# A nanobody on the helical face of a stress responsive A/B barrel domain

A surface that mixes carboxylates, histidines and exposed hydrophobic side chains poses a chemical problem: a binder must cover the greasy parts without stranding polar groups away from water. Here that surface belonged to a stress responsive A/B barrel domain from Cytophagales, and the binder was a nanobody. All structures and binding effects below were predicted by computer, and none should be taken as an experimental result.

Target sequence: MFVHHVFFWLKSPNDATVRAEFTKALQELVTISTIRQSHIGIPAATNRPVVDNTYAFSLLLMFDNKADHDDYQDDPDHHRFIERCSAWWERVQVYDAVETD

Starting nanobody: QVQLVESGGGLVQPGRSLRLSCAASGYTVADKYAAWYRQAPGKQRELVASITESGVTHYADSVKGRFTISRDNGKNTVYLQMNSLKPEDTAVYYCNVDFTRYWGQGTQVTVSS

A model of the two together, with the target as the first chain:
């Protein structure tokens, strides 16, 4: 199992129109066939100093393996997501993980 | 420090070609995501072309068949070959590497008769 977890910060994080369009774009992105499971989220109501709740959106993608993740990165729908959304984001942070033995 | 230096822009007539270069230092472009964006006056910056870690290329519909993105790993440089240029291609072109993280200062391309 390969986990690809992406956090997005938006230039205008309180703009409801941008947030609705970003949500729609994420919903389309997660239909890419190599994605086994997905979660689209916002910051949870948690506040401890160790919690980074400053992002606008969380995208969690699970793939069977690294090769399926790499195919997702090459997918034309992934490019369309970047093309549509890159003007809205200020920062993106990615964490990629594999299962422990 | 990461630096990206774009070059190759200029004033050209419609139908002509330009080749943009993005020379990287402090960052290795081999097997890494890279992209070219452009911004015309009064418009949002738009993605023009990208090349993935595996070398797969993608293009905006407005430039498909005319523009080609590539990497030269030996020169640590990303290129945009722009053929059959149109007045609509007039913009400042920006090199981007590491997704949204590193940007060049931009190079002006002006297409007019």
């Amino acid at each position: 199992m390969f986990v690809h977890h992406v956090f997005f910060w938006l230039k205008s994080p309180n703009d409801a129109t941008v947030r609705a369009e970003f949500t729609k774009a994420l919903q389309e992105l997660v239909t890419i066939s190599t994605i086994r499971q997905s979660h689209i989220g916002i910051p949870a109501a948690t506040n401890r100093p160790v919690v980074d709740n400053t992002y606008a959106f969380s995208l969690l993608l699970m793939f069977d393996n690294k090769a399926d993740h790499d195919d997702y990165q090459d997918d034309p729908d992934h490019h369309r997501f970047i093309e549509r959304c890159s003007a809205w984001w200020e920062r993106v942070q990615v964490y990629d993980a594999v299962e422990t033995d | 420090q990461v630096q990206l230096v774009e070059s190759g822009g200029g004033l050209v007539q419609p139908g002509r070609s330009l080749r943009l270069s993005c020379a990287a230092s402090g960052y290795t472009v081999a097997d890494k995501y890279a992209a070219w964006y452009r911004q015309a006056p009064g418009k949002q910056r738009e993605l023009v072309a990208s090349i993935t870690e595996s070398g797969v290329t993608h293009y905006a519909d407005s430039v498909k068949g005319r523009f080609t993105i590539s990497r030269d790993n030996g020169k640590n440089t990303v290129y945009l070959q722009m053929n059959s240029l149109k007045p609509e291609d007039t913009a400042v072109y920006y090199c981007n590497v590491d997704f949204t993280r590193y940007w060049g200062q931009g190079t002006q391309v002006t297409v007019s008769s």

Residues are numbered sequentially along each chain, without an antibody numbering scheme. Every mutation was made in the binder, and each round was compared with the parent sequence, the best design up to that point.

## CDR2 and CDR3 across the site

Round 1 made Y59W+T100S. In CDR2, Tyr59 had grazed target His79, while in CDR3, Thr100 had rested on target Trp89. The variant was a poorer predicted binder. It had no reliable pose, so neither mutation could be singled out.

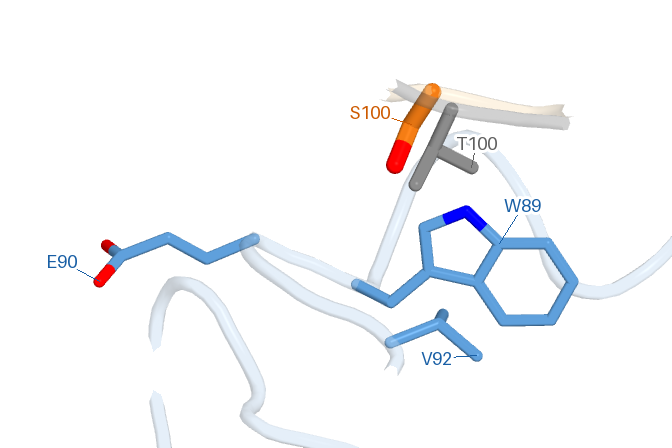
T100S laid onto the parent's pose near target Trp89, Glu90 and Val92, with the old side chain gray, the new one orange and target residues blue. The close-ups each come from a single predicted structure, whose polar contacts are dashed; only those that persist from model to model count as bonds in the text.

Round 2, S50I+T100Y, replaced CDR2's Ser50, which hydrogen-bonded to target His79, and again Thr100 on target Trp89. It came out behind in the prediction. The pose was uncertain, though isoleucine could not have kept the serine's hydrogen bond.

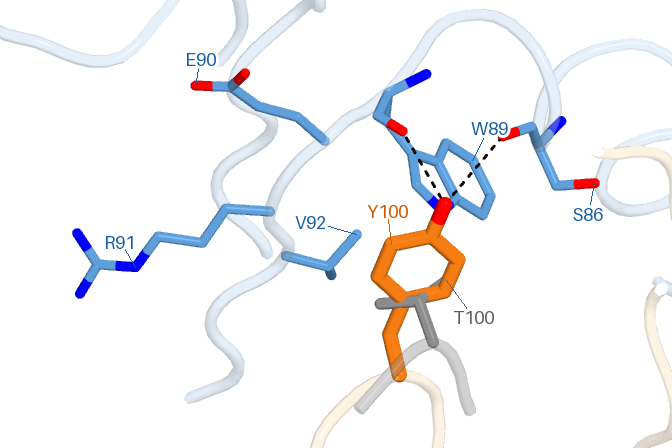
T100Y near target Ser86, Trp89, Glu90 and Val92.

Round 3 tried H58W+F99M. CDR2's His58 had hydrogen-bonded to the backbone of target Asp74 and lain against Asp74, Pro76 and His79; CDR3's Phe99 had covered target Ile82, Trp89 and Val92. The modelled interface deteriorated. With no dependable pose, the cause remained unclear.

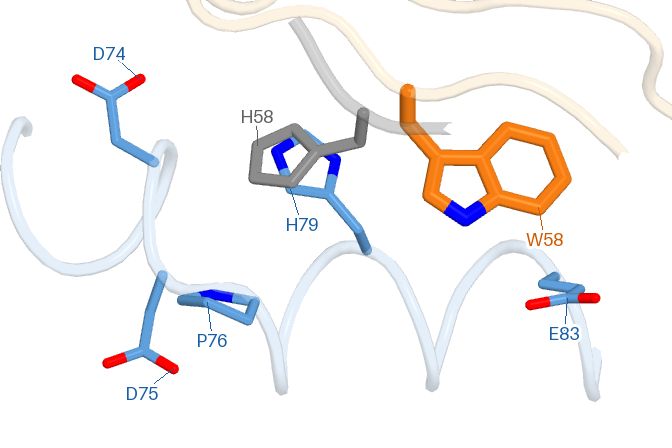
H58W near target Asp74, Pro76 and His79.

In round 4, Y59K+F99Y altered the light touch on target His79 and the ring over target Ile82, Trp89 and Val92. The pair was predicted to be deleterious. No convincing pose emerged; an added hydroxyl may have suited that hydrophobic patch poorly, but the lysine could equally have been responsible.

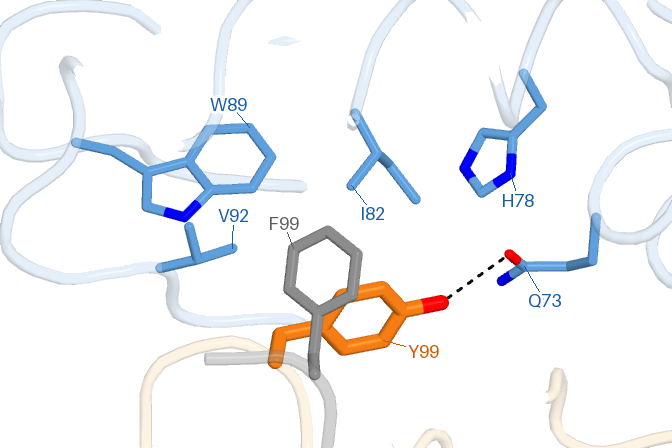
F99Y near target Ile82, Trp89 and Val92.

Round 5, S50T+T52I+H58I, changed CDR2 residues that hydrogen-bonded to target His79 (Ser50), Asp74 (Thr52) and the Asp74 backbone (His58). This too came out behind in the prediction. It could not be placed reliably, perhaps because the isoleucines left Asp74 short of polar partners.

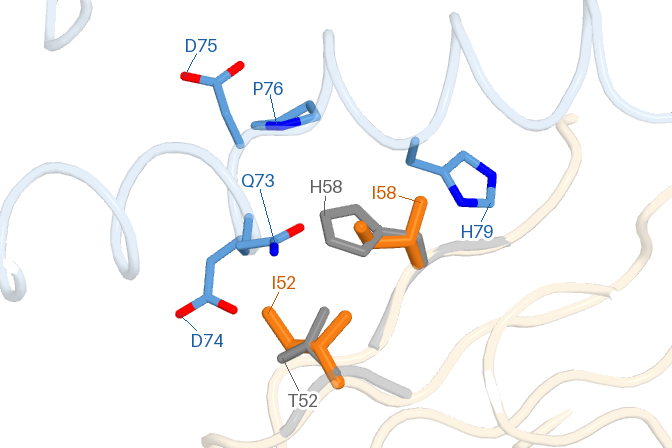
H58I+T52I laid onto the parent's pose near target Asp74, Pro76 and His79.

Round 6 combined H58L+F99I+T100F, changing His58 beside target Asp74, Pro76 and His79, Phe99 on target Ile82, Trp89 and Val92, and Thr100 on Trp89. The result was a poorer predicted binder, with no trustworthy pose to explain it. The starting nanobody remained the parent sequence.

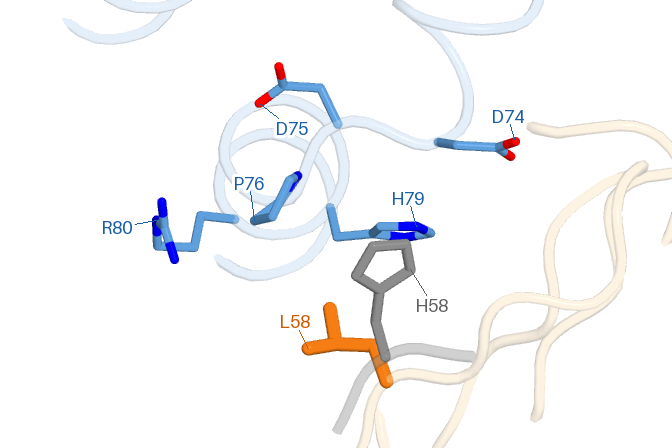
H58L near target Asp74, Pro76 and His79.

## Around target Asp74 and Ile82

Round 7 made Y33W+H58F. CDR1's Tyr33 had leaned on target Ile82, and His58 had bonded to the target's Asp74 backbone while touching Pro76 and His79. The modelled interface improved, and both mutations were carried forward. Trp33 stayed on Ile82, Phe58 gave up the hydrogen bond but spread across target Asp74, Asp75, Pro76 and His79, and framework Tyr37 gained a hydrogen bond to target Ser86. Better aromatic packing probably outweighed the lost bond, though neither mutation was tested alone.

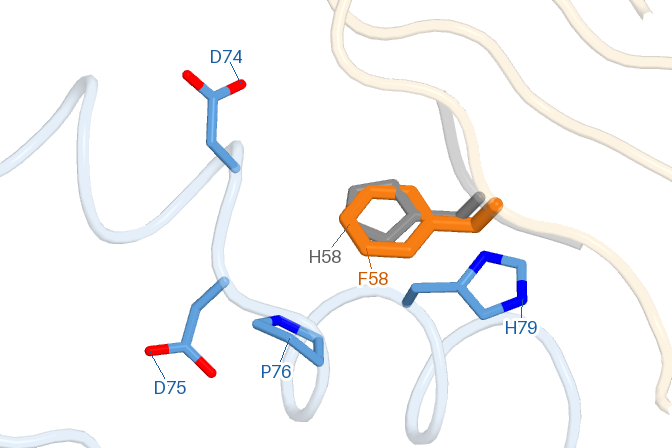
H58F near target Asp74, Asp75, Pro76 and His79.

Round 8, T52R+V56K, replaced CDR2 residues that both touched target Asp74, Thr52 also through a hydrogen bond. The variant was a far poorer predicted binder and lacked a credible pose. Positive charges beside an aspartate look attractive, but these long side chains may not have fitted where short ones had sat.

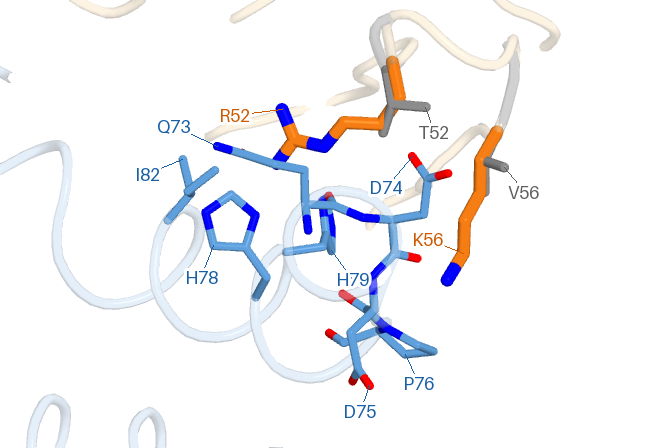
T52R+V56K laid onto the parent's pose near target Gln73, Asp74 and Asp75.

Round 9 tested T52S alone, changing the threonine that both hydrogen-bonded to and pressed against target Asp74. It came out far behind in the prediction, again without a reliable pose. Serine keeps the hydroxyl, so threonine's methyl group probably mattered, either by packing or by orienting that hydroxyl.

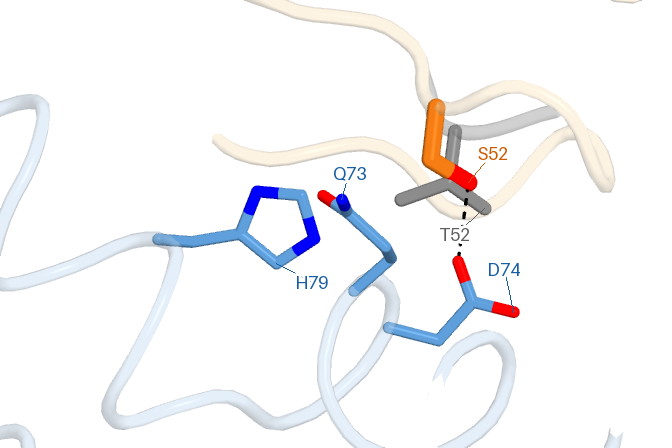
T52S near target Gln73, Asp74 and His79.

## The rim, the Trp89 patch and His79

Round 10 made K32N in CDR1, where Lys32 had no consistent contact with the target. The mutation was predicted to be beneficial and joined the parent sequence. Asn32 made no lasting contact either, but binder Thr100 gained a hydrogen bond to target Trp89, and binder Glu53 no longer sat near the like-charged target Asp70. The effect was presumably indirect, perhaps through loop shape.

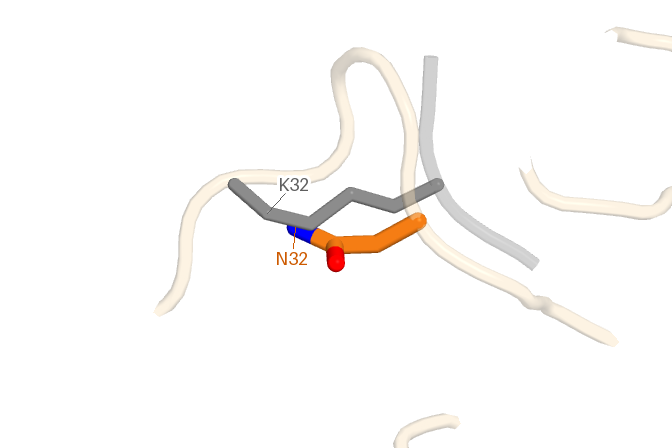
K32N, with no target residue close enough to be drawn.

Round 11 tried S54N+F99I. CDR2's Ser54 had hydrogen-bonded to target Asp74, and Phe99 by then rested on target Ile82. The modelled interface deteriorated. Asn54 kept the hydrogen bond and added packing, but Ile99 touched target Trp89 instead of Ile82, and binder Glu53 returned to target Asp70. Uncovering Ile82 was one plausible cost.

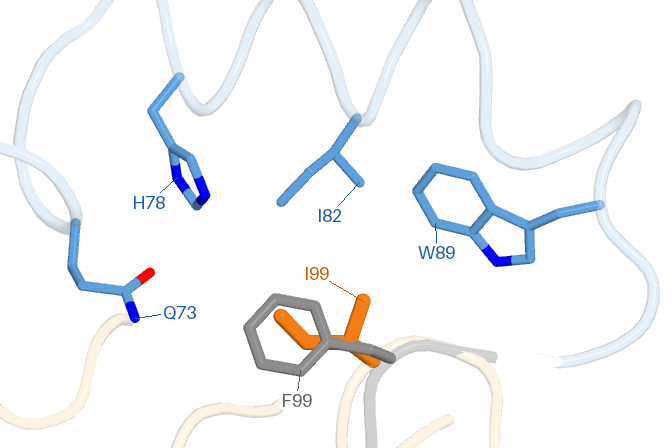
F99I near target Ile82 and Trp89.

Round 12 introduced S50E+T100S+R101D. Ser50 had hydrogen-bonded to target His79, Thr100 had bonded to and lain against target Trp89, and CDR3's Arg101 had made no regular contact. This was a better predicted binder, and it became the parent sequence. Glu50 kept the bond to His79, Ser100 let go of Trp89 while Phe99 reached it, and Asp101 brushed target Glu90 and Arg91. A carboxylate may have partnered histidine better, or losing Arg101 may have eased repulsion from Arg91; the contributions could not be separated. The gain came despite binder Glu53 again approaching target Asp70.

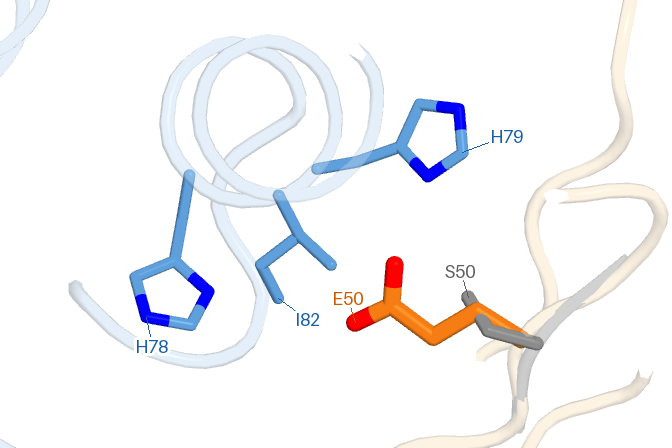
S50E near target His78, His79 and Ile82.

## Over the target's Asp74–Ile82 stretch

Round 13 made only F58L, replacing the ring that covered target Asp74, Pro76 and His79. It was predicted to be deleterious. Leu58 held Pro76 and His79 but lost Asp74, and new contacts to His79 from binder Glu50 and the Tyr59 backbone did not compensate. Phenylalanine's broad, flat face probably spanned this surface better.

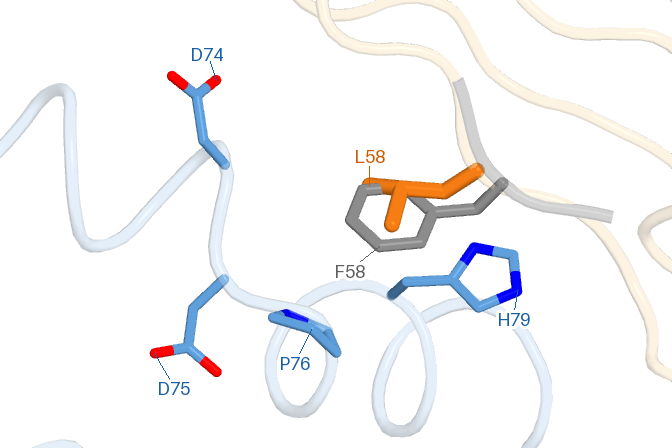
F58L near target Asp74, Pro76 and His79.

Round 14, F58H+D101R, restored starting residues in place of Phe58, on target Asp74, Pro76 and His79, and Asp101, lightly touching target Glu90 and Arg91. The modelled interface deteriorated sharply. His58 regained its backbone hydrogen bond but missed Pro76, and Arg101 found no stable partner. Binder Ser100 bonded to target Trp89, while Phe99 left it. Hydrogen bonds apparently did not make up for lost packing, though the charge reversal may also have contributed.

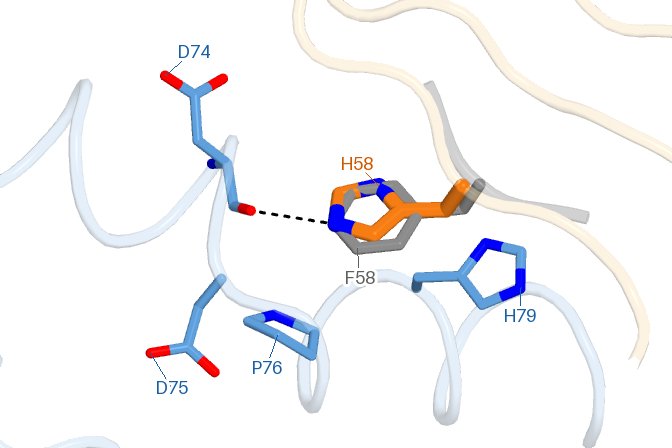
F58H near target Asp74, Pro76 and His79.

Round 15 made W33I+V56N, changing the binder's contacts with target Ile82 and Asp74, respectively. The variant fell far behind in the prediction. Ile33 only skimmed target Gln73 and His78, Asn56 hardly reached Asp74, and binder Tyr37 lost its hydrogen bond to target Ser86. Both replacements seemed to loosen the fit.

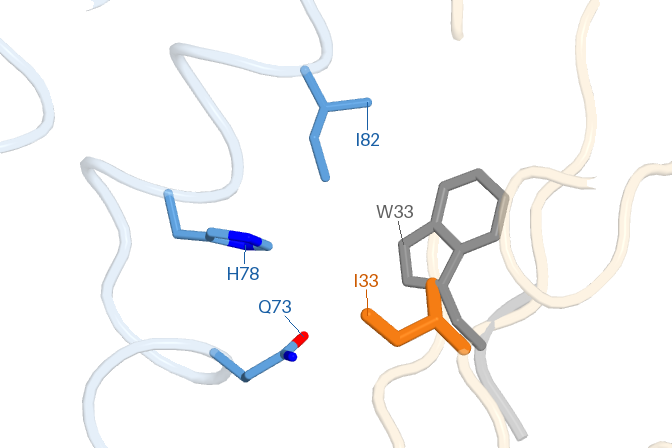
W33I near target Gln73, His78 and Ile82.

Round 16 tried E50S+E53P+F58Y. Glu50 had bonded to target His79, CDR2's Glu53 had sat near target Asp70, and Phe58 had covered target Asp74, Pro76 and His79. The result was a poorer predicted binder. Pro53 removed the like-charge pairing and Tyr58 bonded to the Asp74 backbone, but Ser50 only grazed His79 and binder Phe99 lost target Trp89. Those losses may have outweighed the gains.

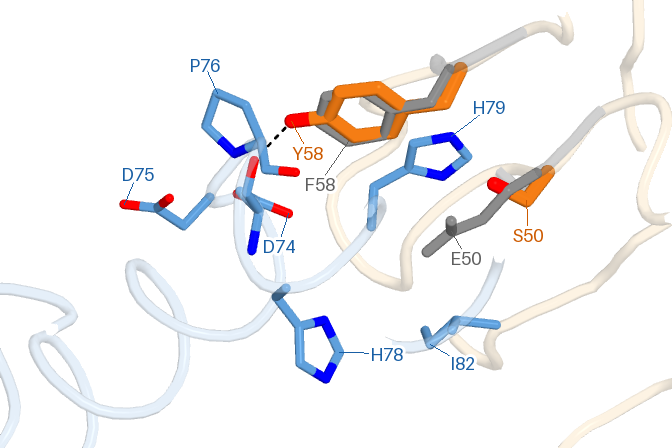
F58Y and E50S near target Asp74, Pro76 and His79.

## What the target wants

The best design was the one from round 12, carrying K32N+Y33W+S50E+H58F+T100S+R101D. It was a far better predicted binder than the start, with a confidently modelled interface.

Final nanobody: QVQLVESGGGLVQPGRSLRLSCAASGYTVADNWAAWYRQAPGKQRELVAEITESGVTFYADSVKGRFTISRDNGKNTVYLQMNSLKPEDTAVYYCNVDFSDYWGQGTQVTVSS

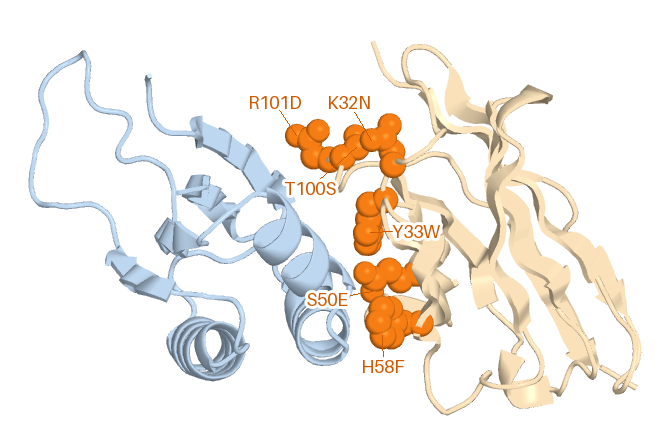
The final complex, with the target pale blue, the binder pale orange and side chains that differ from the start as orange spheres.

The predictions favored compact binder residues around target Asp74: hydrogen-bonding Thr52 and Ser54, with Val56 packed alongside. They favored aromatic cover from Phe58 over target Asp74, Pro76 and His79, from Trp33 on target Ile82, and from Phe99 across Ile82 and Trp89. Glu50 supplied a polar partner for target His79. In the framework, which was never mutated, Tyr37, Gln44 and Leu47 lay along the target helix from Ile82 to Ala87.

The clearest things to avoid, each tested alone, were serine at binder position 52 and leucine at 58. Evidence from combined mutations also argued against long cations at 52 and 56, replacing Phe99, and returning to arginine at 101. Extra hydrogen bonds, or relief of the like-charge pairing at target Asp70, were not favored when packing elsewhere was lost.